# Shaping a nanobody against a Weiservirinae minor tail protein

The target is a minor tail protein from Weiservirinae, possibly just one domain of it, and the binder is a 119-residue nanobody.

Target sequence: MNVTEADTFGVRYEGVIDPTAPLDDDANWRPYWIAPALSLDEAKVWRDVYAQANEGVPYARNFVVVYAPPVDWQVWVDADPDDEPTS

Starting nanobody: QVQLVESGGGLVQPGGSLRLSCAASGSTSNILVMGWYRQAPGEQRESVASMFPDDIAVYADSVKGRFTISRDNAKNTVALQMNSLKPEDTAVYYCHAARNYYGRVLDYWGQGTQVTVSS

Predicted complex (target, then binder):
Amino acid sequence: MNVTEADTFGVRYEGVIDPTAPLDDDANWRPYWIAPALSLDEAKVWRDVYAQANEGVPYARNFVVVYAPPVDWQVWVDADPDDEPTS
Amino acid sequence: QVQLVESGGGLVQPGGSLRLSCAASGSTSNILVMGWYRQAPGEQRESVASMFPDDIAVYADSVKGRFTISRDNAKNTVALQMNSLKPEDTAVYYCHAARNYYGRVLDYWGQGTQVTVSS
């Protein structure tokens, strides 16, 4: 896997859905994202800052740096329903 | 409940300087990060500079060496000193704050202030 400066970086973490439901139930958690970061280095700072801010607080967990390749946008070409090809 | 108010935008010639300021009010005790984003017409909003705890500052490569983010005497205020301005710096500049609320990151945005760099 080849991570480059063109990639988008961010932080993913899990947060509690319902604080009154059991916190040890994995179904009571969902992902959240802090994105985009300026760089991999900024994403690491975001991760560390938010993990530290939530140390010992049971409502957020599993802070990780994440990345994605640049979006490869494709041109959408409209089809006229009356011009649909026949097989 | 965080309100962000920007000031200091305007029209300036290339090579000039501007200083933006942003003041936060409301529930400010858990603000972890304050910074600046910008958006030019037809473009996505992009991060410019961010101030993290312990005065750790991060900058976009395009502004490094020209822009300086700083925290003013009132701890809920950040400023962006913009030197050596170029036409490509023309954008609406938005103050941003990130607050921790029970493990959630809440983002707050100012209304924006226009910076125009033109001859």

Numbering runs sequentially along each chain, without an antibody scheme. All structures here are computed, so every effect on binding is a prediction, not a measurement.

The starting nanobody lies across a helical stretch of the target. In CDR1, L32 meets target V49, Y50 and A53, and V33 meets target W46. In CDR2, F52 covers target E42, V45, W46 and V49, while P53 touches target V49 and V58 touches target E42. Framework S47 rests against target L38.

In CDR3, A98 meets target W46, N100 hydrogen-bonds to target N54, and Y102 lies against target Y59. R104 and V105 reach the target's strands. Every swap below is in the nanobody, and each mutant is built on the running best.

## Mutant 1

Problem: What does F52→G + Y102→F do to the starting design?

Solution: The predicted effect is negative, and the mutant has no reliable placement. Glycine removes the CDR2 ring that covers the target helix around W46, while phenylalanine drops a hydroxyl from the CDR3 residue beside target Y59. Losing the ring looks costlier, but the swaps are not separated.

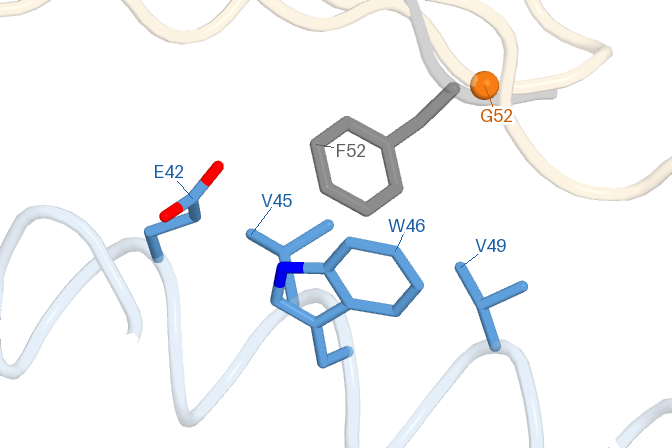
F52→G is overlaid on the earlier pose near E42, V45, W46 and V49, with the old side chain gray, the new one orange and target residues blue. Each close-up shows one of several predicted models, with close polar atoms joined by dashes; a bond that most other predictions lack is treated as absent in the text.

## Mutant 2

Problem: How does Y59→W + G103→Y fare?

Solution: It has a negative predicted effect. Nanobody Y59, in CDR2, only grazes target L38, and G103, in CDR3, brushes target Y13, N54, Y59 and A60. Larger side chains may not fit here, though no dependable pose emerges to show a clash.

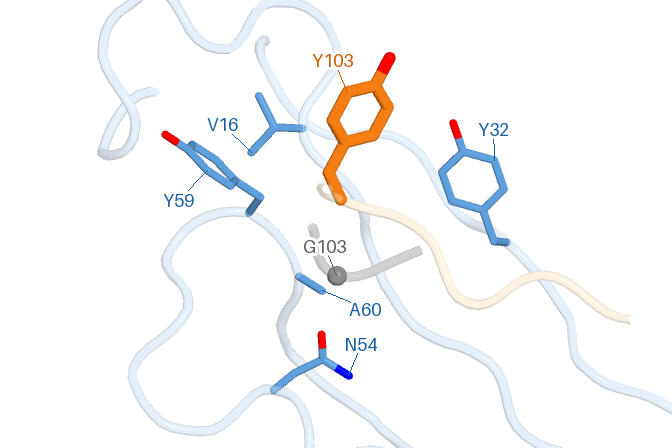
G103→Y is shown with target V16, Y32, N54, Y59 and A60.

## Mutant 3

Problem: What follows from V58→E + R104→Y?

Solution: The predicted effect is negative, with an uncertain pose. Glutamate at 58 could repel the neighboring target E42. Tyrosine is also a poor mimic of R104, which hydrogen-bonds to target Y32 and the target V16 backbone. Either swap could be responsible.

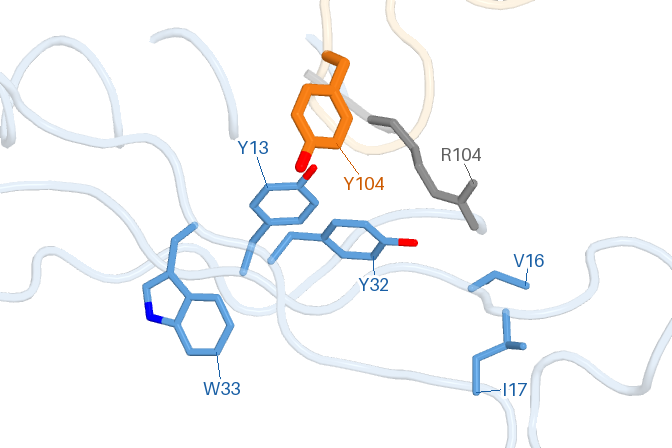
R104→Y appears among target Y13, V16, I17, Y32 and W33.

## Mutant 4

Problem: What happens with R104→K + V105→R?

Solution: The effect is predicted to be negative. Lysine keeps the charge at 104 but changes its hydrogen-bonding geometry. V105 sits against target Y13, I34 and Y50, a largely nonpolar patch that probably suits arginine poorly. The mutant's placement is too doubtful to confirm this.

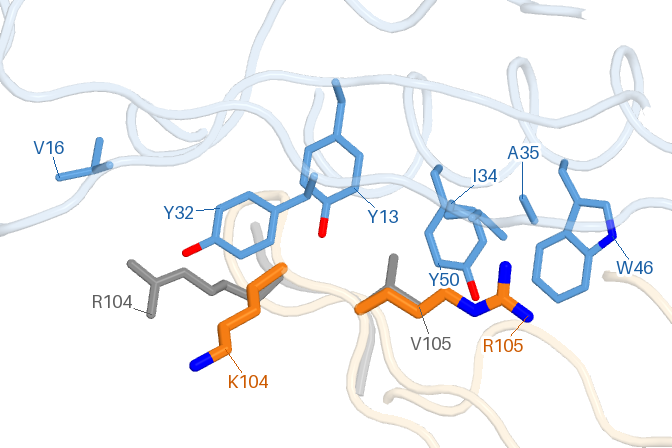
R104→K + V105→R is overlaid on the earlier pose near target Y13, V16, Y32, I34 and Y50.

## Mutant 5

Problem: How does V58→F + G103→P compare?

Solution: The predicted effect is positive, and this becomes the running best. Where valine touches only target E42, F58 spreads across target D41, E42 and V45. P103 settles against target G15 and may stiffen CDR3. R104 loses its hydrogen bonds to target V16 and Y32, so these appear dispensable. Both swaps carry forward, with the credit undivided.

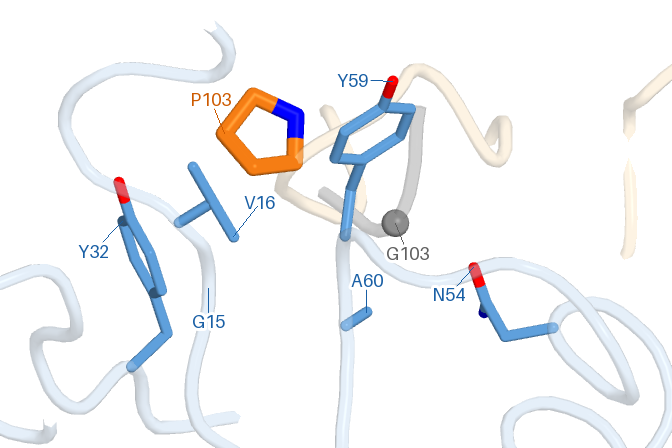
G103→P is drawn with target G15, V16, Y32, N54, Y59 and A60.

## Mutant 6

Problem: What does F58→Y do?

Solution: The predicted effect is strongly negative, and the pose becomes unreliable. The only addition is a hydroxyl on the ring lying against target D41, E42 and V45. It may lack room or be costly to strip of water, but the contacts do not explain so large a drop.

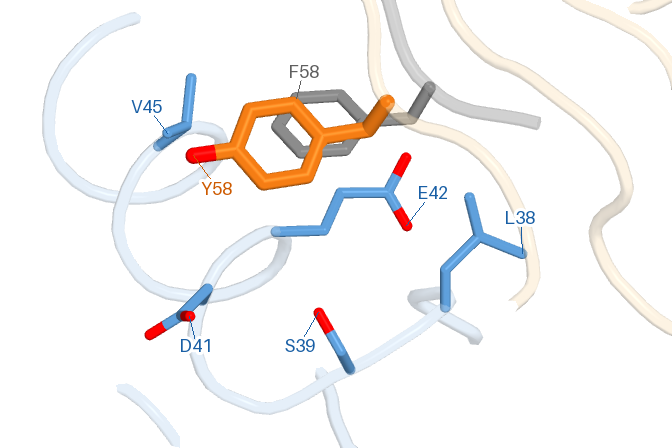
F58→Y is shown beside target L38, S39, D41, E42 and V45.

## Mutant 7

Problem: What about F58→H?

Solution: This swap's predicted effect is sharply negative, with no settled pose. Histidine is smaller and more polar than phenylalanine. Together with the tyrosine result, this suggests that the site favors a nonpolar ring, despite the acidic target D41 and E42.

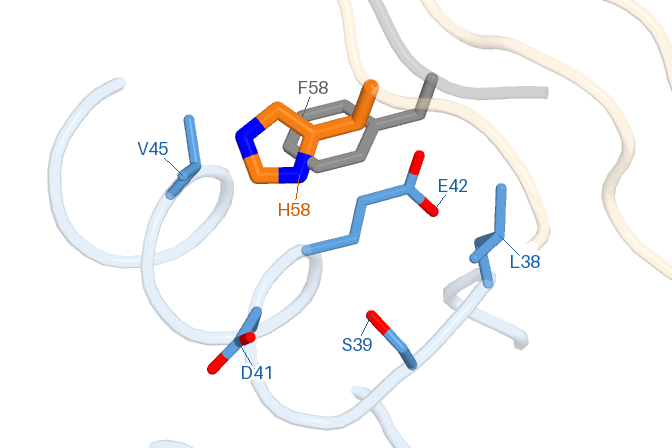
F58→H appears with target L38, S39, D41, E42 and V45.

## Mutant 8

Problem: What comes of T28→I + V33→A in CDR1?

Solution: The predicted effect is about neutral, so neither swap is kept. Position 28 has no lasting target contact with either side chain, and alanine at 33 still reaches target W46. A new hydrogen bond from the V105 backbone to target Y50 brings no clear advantage.

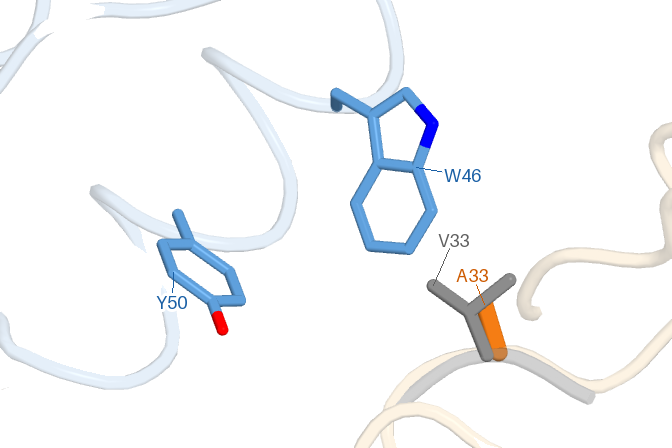
V33→A is drawn next to target W46 and Y50.

## Mutant 9

Problem: How does L32→E + V105→Y fare?

Solution: A strongly negative effect is predicted, and the mutant cannot be placed with confidence. Glutamate brings charge to the leucine's nonpolar site on target V49, Y50 and A53. Tyrosine adds bulk where V105 fits against target I34 and Y50. Both are plausible liabilities.

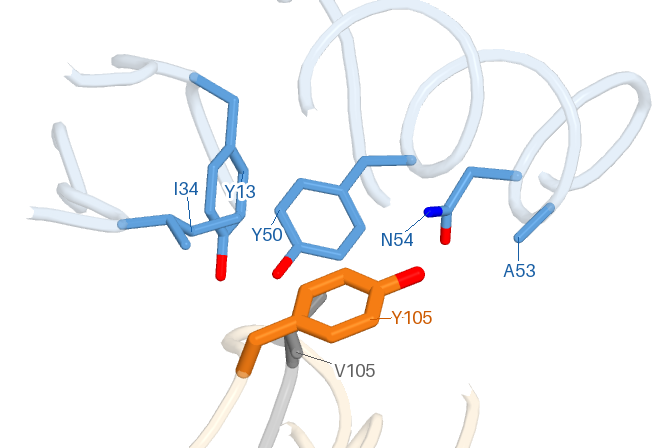
V105→Y is shown among target Y13, I34, Y50, A53 and N54.

## Mutant 10

Problem: What does L32→F + V105→G do?

Solution: The predicted effect is heavily negative. Phenylalanine keeps position 32 nonpolar but changes its shape, while glycine removes the side chain facing target I34 and Y50 and loosens the backbone. Without a trustworthy pose, crowding and lost contact remain equally possible explanations.

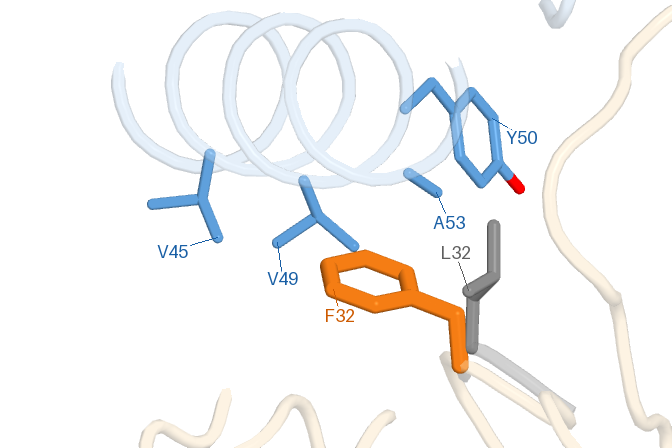
L32→F is overlaid on the earlier pose beside target V45, V49, Y50 and A53.

## Mutant 11

Problem: What follows from N100→D in CDR3?

Solution: The predicted effect is strongly negative, and the placement is uncertain. N100 hydrogen-bonds to target N54. Aspartate is nearly the same shape, but it is charged and its side chain cannot donate a hydrogen bond. Burying that charge against the helix may be the cost.

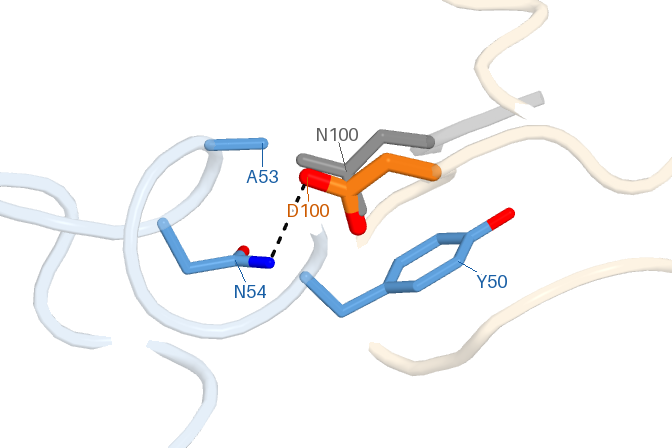
N100→D appears with target Y50, A53 and N54.

## Mutant 12

Problem: How does L32→W + V105→M compare?

Solution: Its predicted effect is very negative, with no credible pose. Both residues stay hydrophobic but grow, on different sides of target Y50. These sites may need a compact aliphatic shape, although neither position is changed alone.

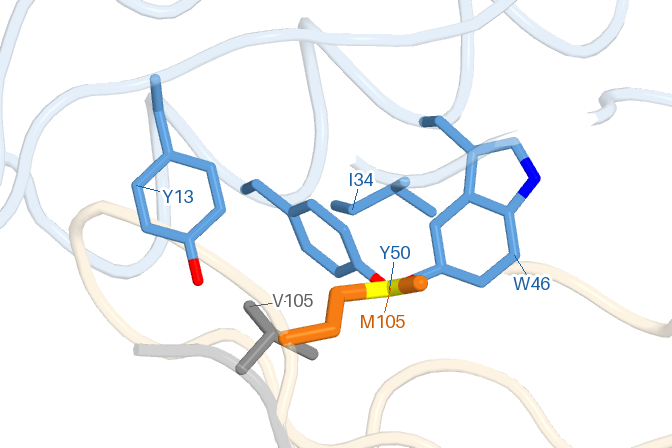
V105→M is overlaid on the earlier pose near target Y13, I34, W46 and Y50.

## Mutant 13

Problem: What happens with F52→I?

Solution: The effect is predicted to be strongly negative. In the running best, F52 lies over target E42, V45 and W46. Isoleucine is also hydrophobic, yet gives no dependable pose, suggesting that the flat ring's shape matters.

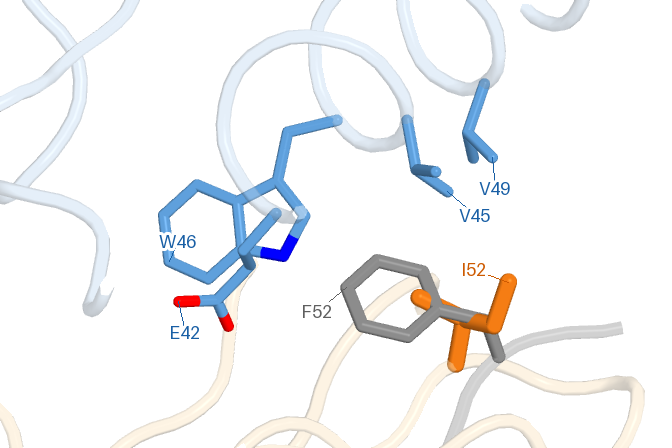
F52→I is shown against target E42, V45, W46 and V49.

## Mutant 14

Problem: What does F58→P + Y102→R do?

Solution: The predicted effect is sharply negative, and the pose is unresolved. Proline removes the ring covering target D41, E42 and V45 and may distort the backbone. Arginine puts a charge where Y102 now meets target N54 and V57. The sensitivity of position 58 makes proline a suspect, without clearing arginine.

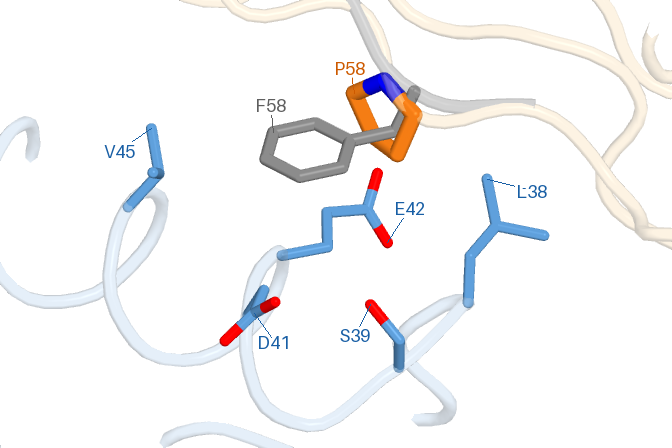
F58→P is overlaid on the earlier pose by target L38, S39, D41, E42 and V45.

## Mutant 15

Problem: How does N100→P fare?

Solution: Its predicted effect is positive, and it joins the running best. Proline rests against target Y50 and A53, and its backbone hydrogen-bonds to target N54. The gain comes despite lost contacts between L32 and target Y50, P103 and target G15, and R104 and target Y32. Given the aspartate result, position 100 seems to prefer an uncharged residue that offers nonpolar surface.

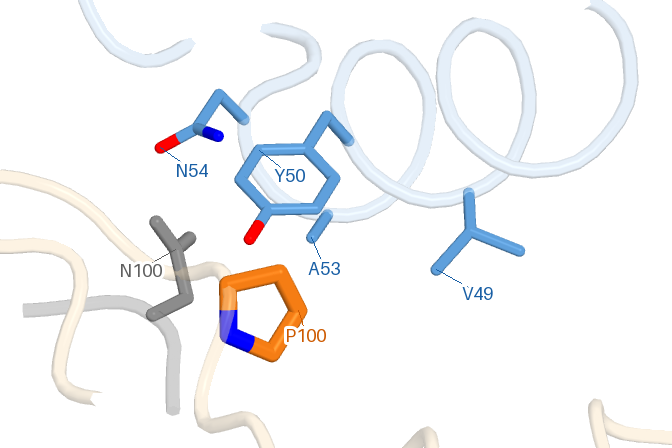
N100→P is drawn with target V49, Y50, A53 and N54.

## Mutant 16

Problem: What comes of S50→N in CDR2?

Solution: The predicted effect is essentially nil, and serine stays. S50 already hydrogen-bonds to target E42. Asparagine keeps that bond and fits more closely against the same residue, while R104 regains target Y32. Either small polar side chain appears adequate.

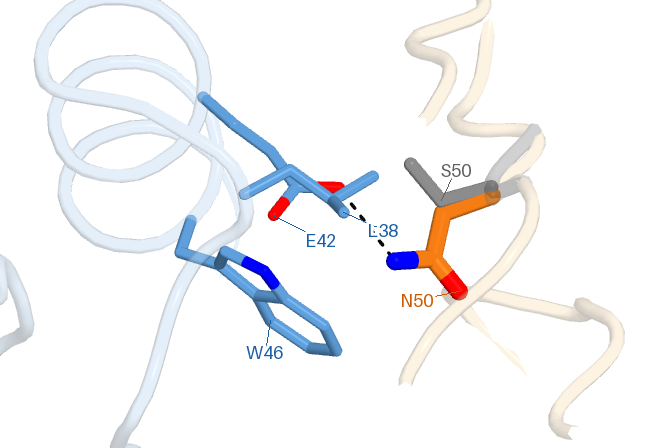
S50→N appears beside target L38, E42 and W46.

## Mutant 17

Problem: What does F58→R + Y59→H do?

Solution: A strongly negative effect is predicted, with no reliable placement. Arginine could in principle pair with target D41 or E42, but it gives up the nonpolar ring against target V45. Nanobody Y59 only skims target L38, so position 58 is the likelier cause, though this is not isolated.

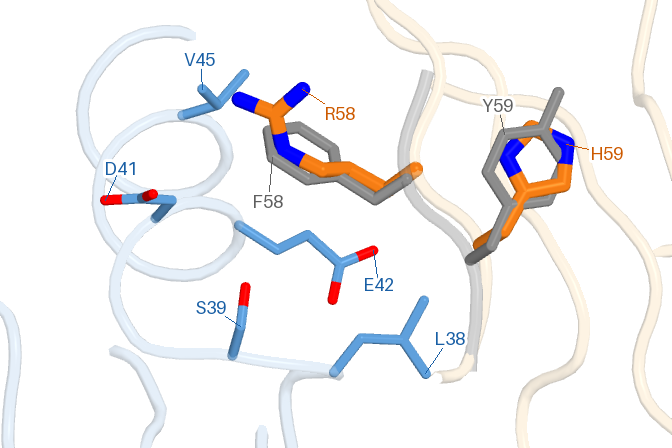
F58→R + Y59→H is overlaid on the earlier pose near target L38, D41, E42 and V45.

## Mutant 18

Problem: How does S50→N + F52→W compare?

Solution: The predicted effect is strongly negative. Yet W52 keeps the phenylalanine's contacts, extends to target V49 and Y50, and hydrogen-bonds to target E42, as N50 does. L32, F58 and P103 also gain contacts. Since S50→N alone is neutral, tryptophan or its pairing with asparagine is implicated. The contacts do not explain the loss.

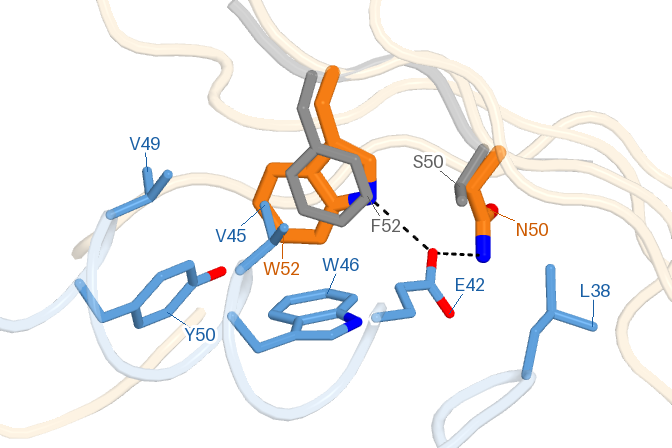
S50→N + F52→W is shown with target L38, E42, V45, W46, V49 and Y50.

## Mutant 19

Problem: What follows from P100→V + Y102→S?

Solution: The predicted effect is positive, and both swaps are kept. V100 stays against target Y50 but loses proline's contacts with target A53 and N54. S102 hydrogen-bonds to target N54, giving up the tyrosine's contacts with target G15, V16, Y59 and A60. Meanwhile, L32 regains target Y50, and P103 regains target G15 and forms a backbone hydrogen bond to target Y13. CDR3 may seat better this way, but neither swap can be credited alone.

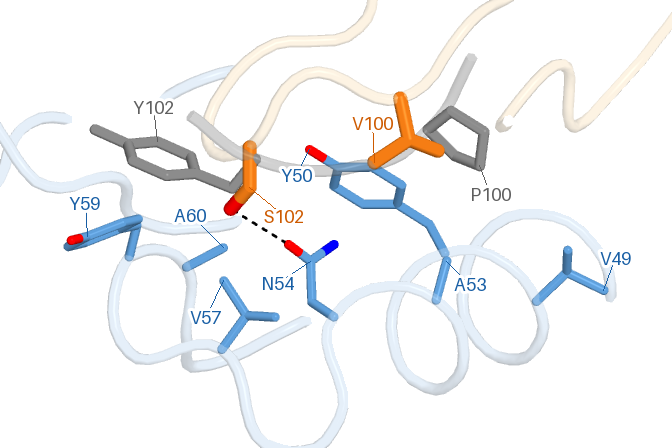
P100→V + Y102→S is drawn among target Y50, A53, N54, V57, Y59 and A60.

## The resulting design

The best design overall is mutant 19, which carries V58→F + N100→V + Y102→S + G103→P relative to the start. The combined predicted effect is strongly positive, and the interface is modeled with confidence.

Final nanobody: QVQLVESGGGLVQPGGSLRLSCAASGSTSNILVMGWYRQAPGEQRESVASMFPDDIAFYADSVKGRFTISRDNAKNTVALQMNSLKPEDTAVYYCHAARVYSPRVLDYWGQGTQVTVSS

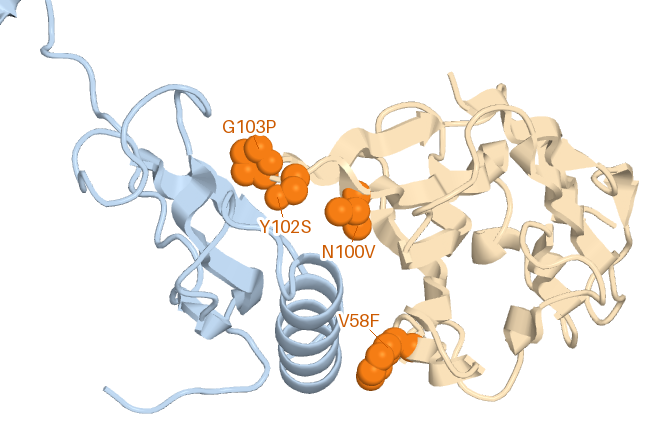
The final complex shows the target in pale blue and the nanobody in pale orange, with side chains that differ from the start as orange spheres.

## What this target wants

The predictions favor nonpolar cover along the target helix from D41 to A53. Phenylalanine is preferred at nanobody positions 52 and 58, where even other aromatic side chains fare poorly. Compact aliphatic L32 and V105 flank target Y50, though the evidence for them comes from paired swaps. Valine or alanine at 33 suffices against target W46, and serine or asparagine at 50 supplies a hydrogen bond to target E42.

In CDR3, the predictions favor proline or valine at 100 against target Y50, with valine accompanied by S102 bonding to target N54. P103 lies against target G15, Y32 and Y59, and its backbone hydrogen-bonds to target Y13 and Y50.

They disfavor aspartate at 100, replacing either CDR2 phenylalanine, and mutants that bring charge or extra bulk to 32 and 105. Added contacts alone do not ensure better predicted binding.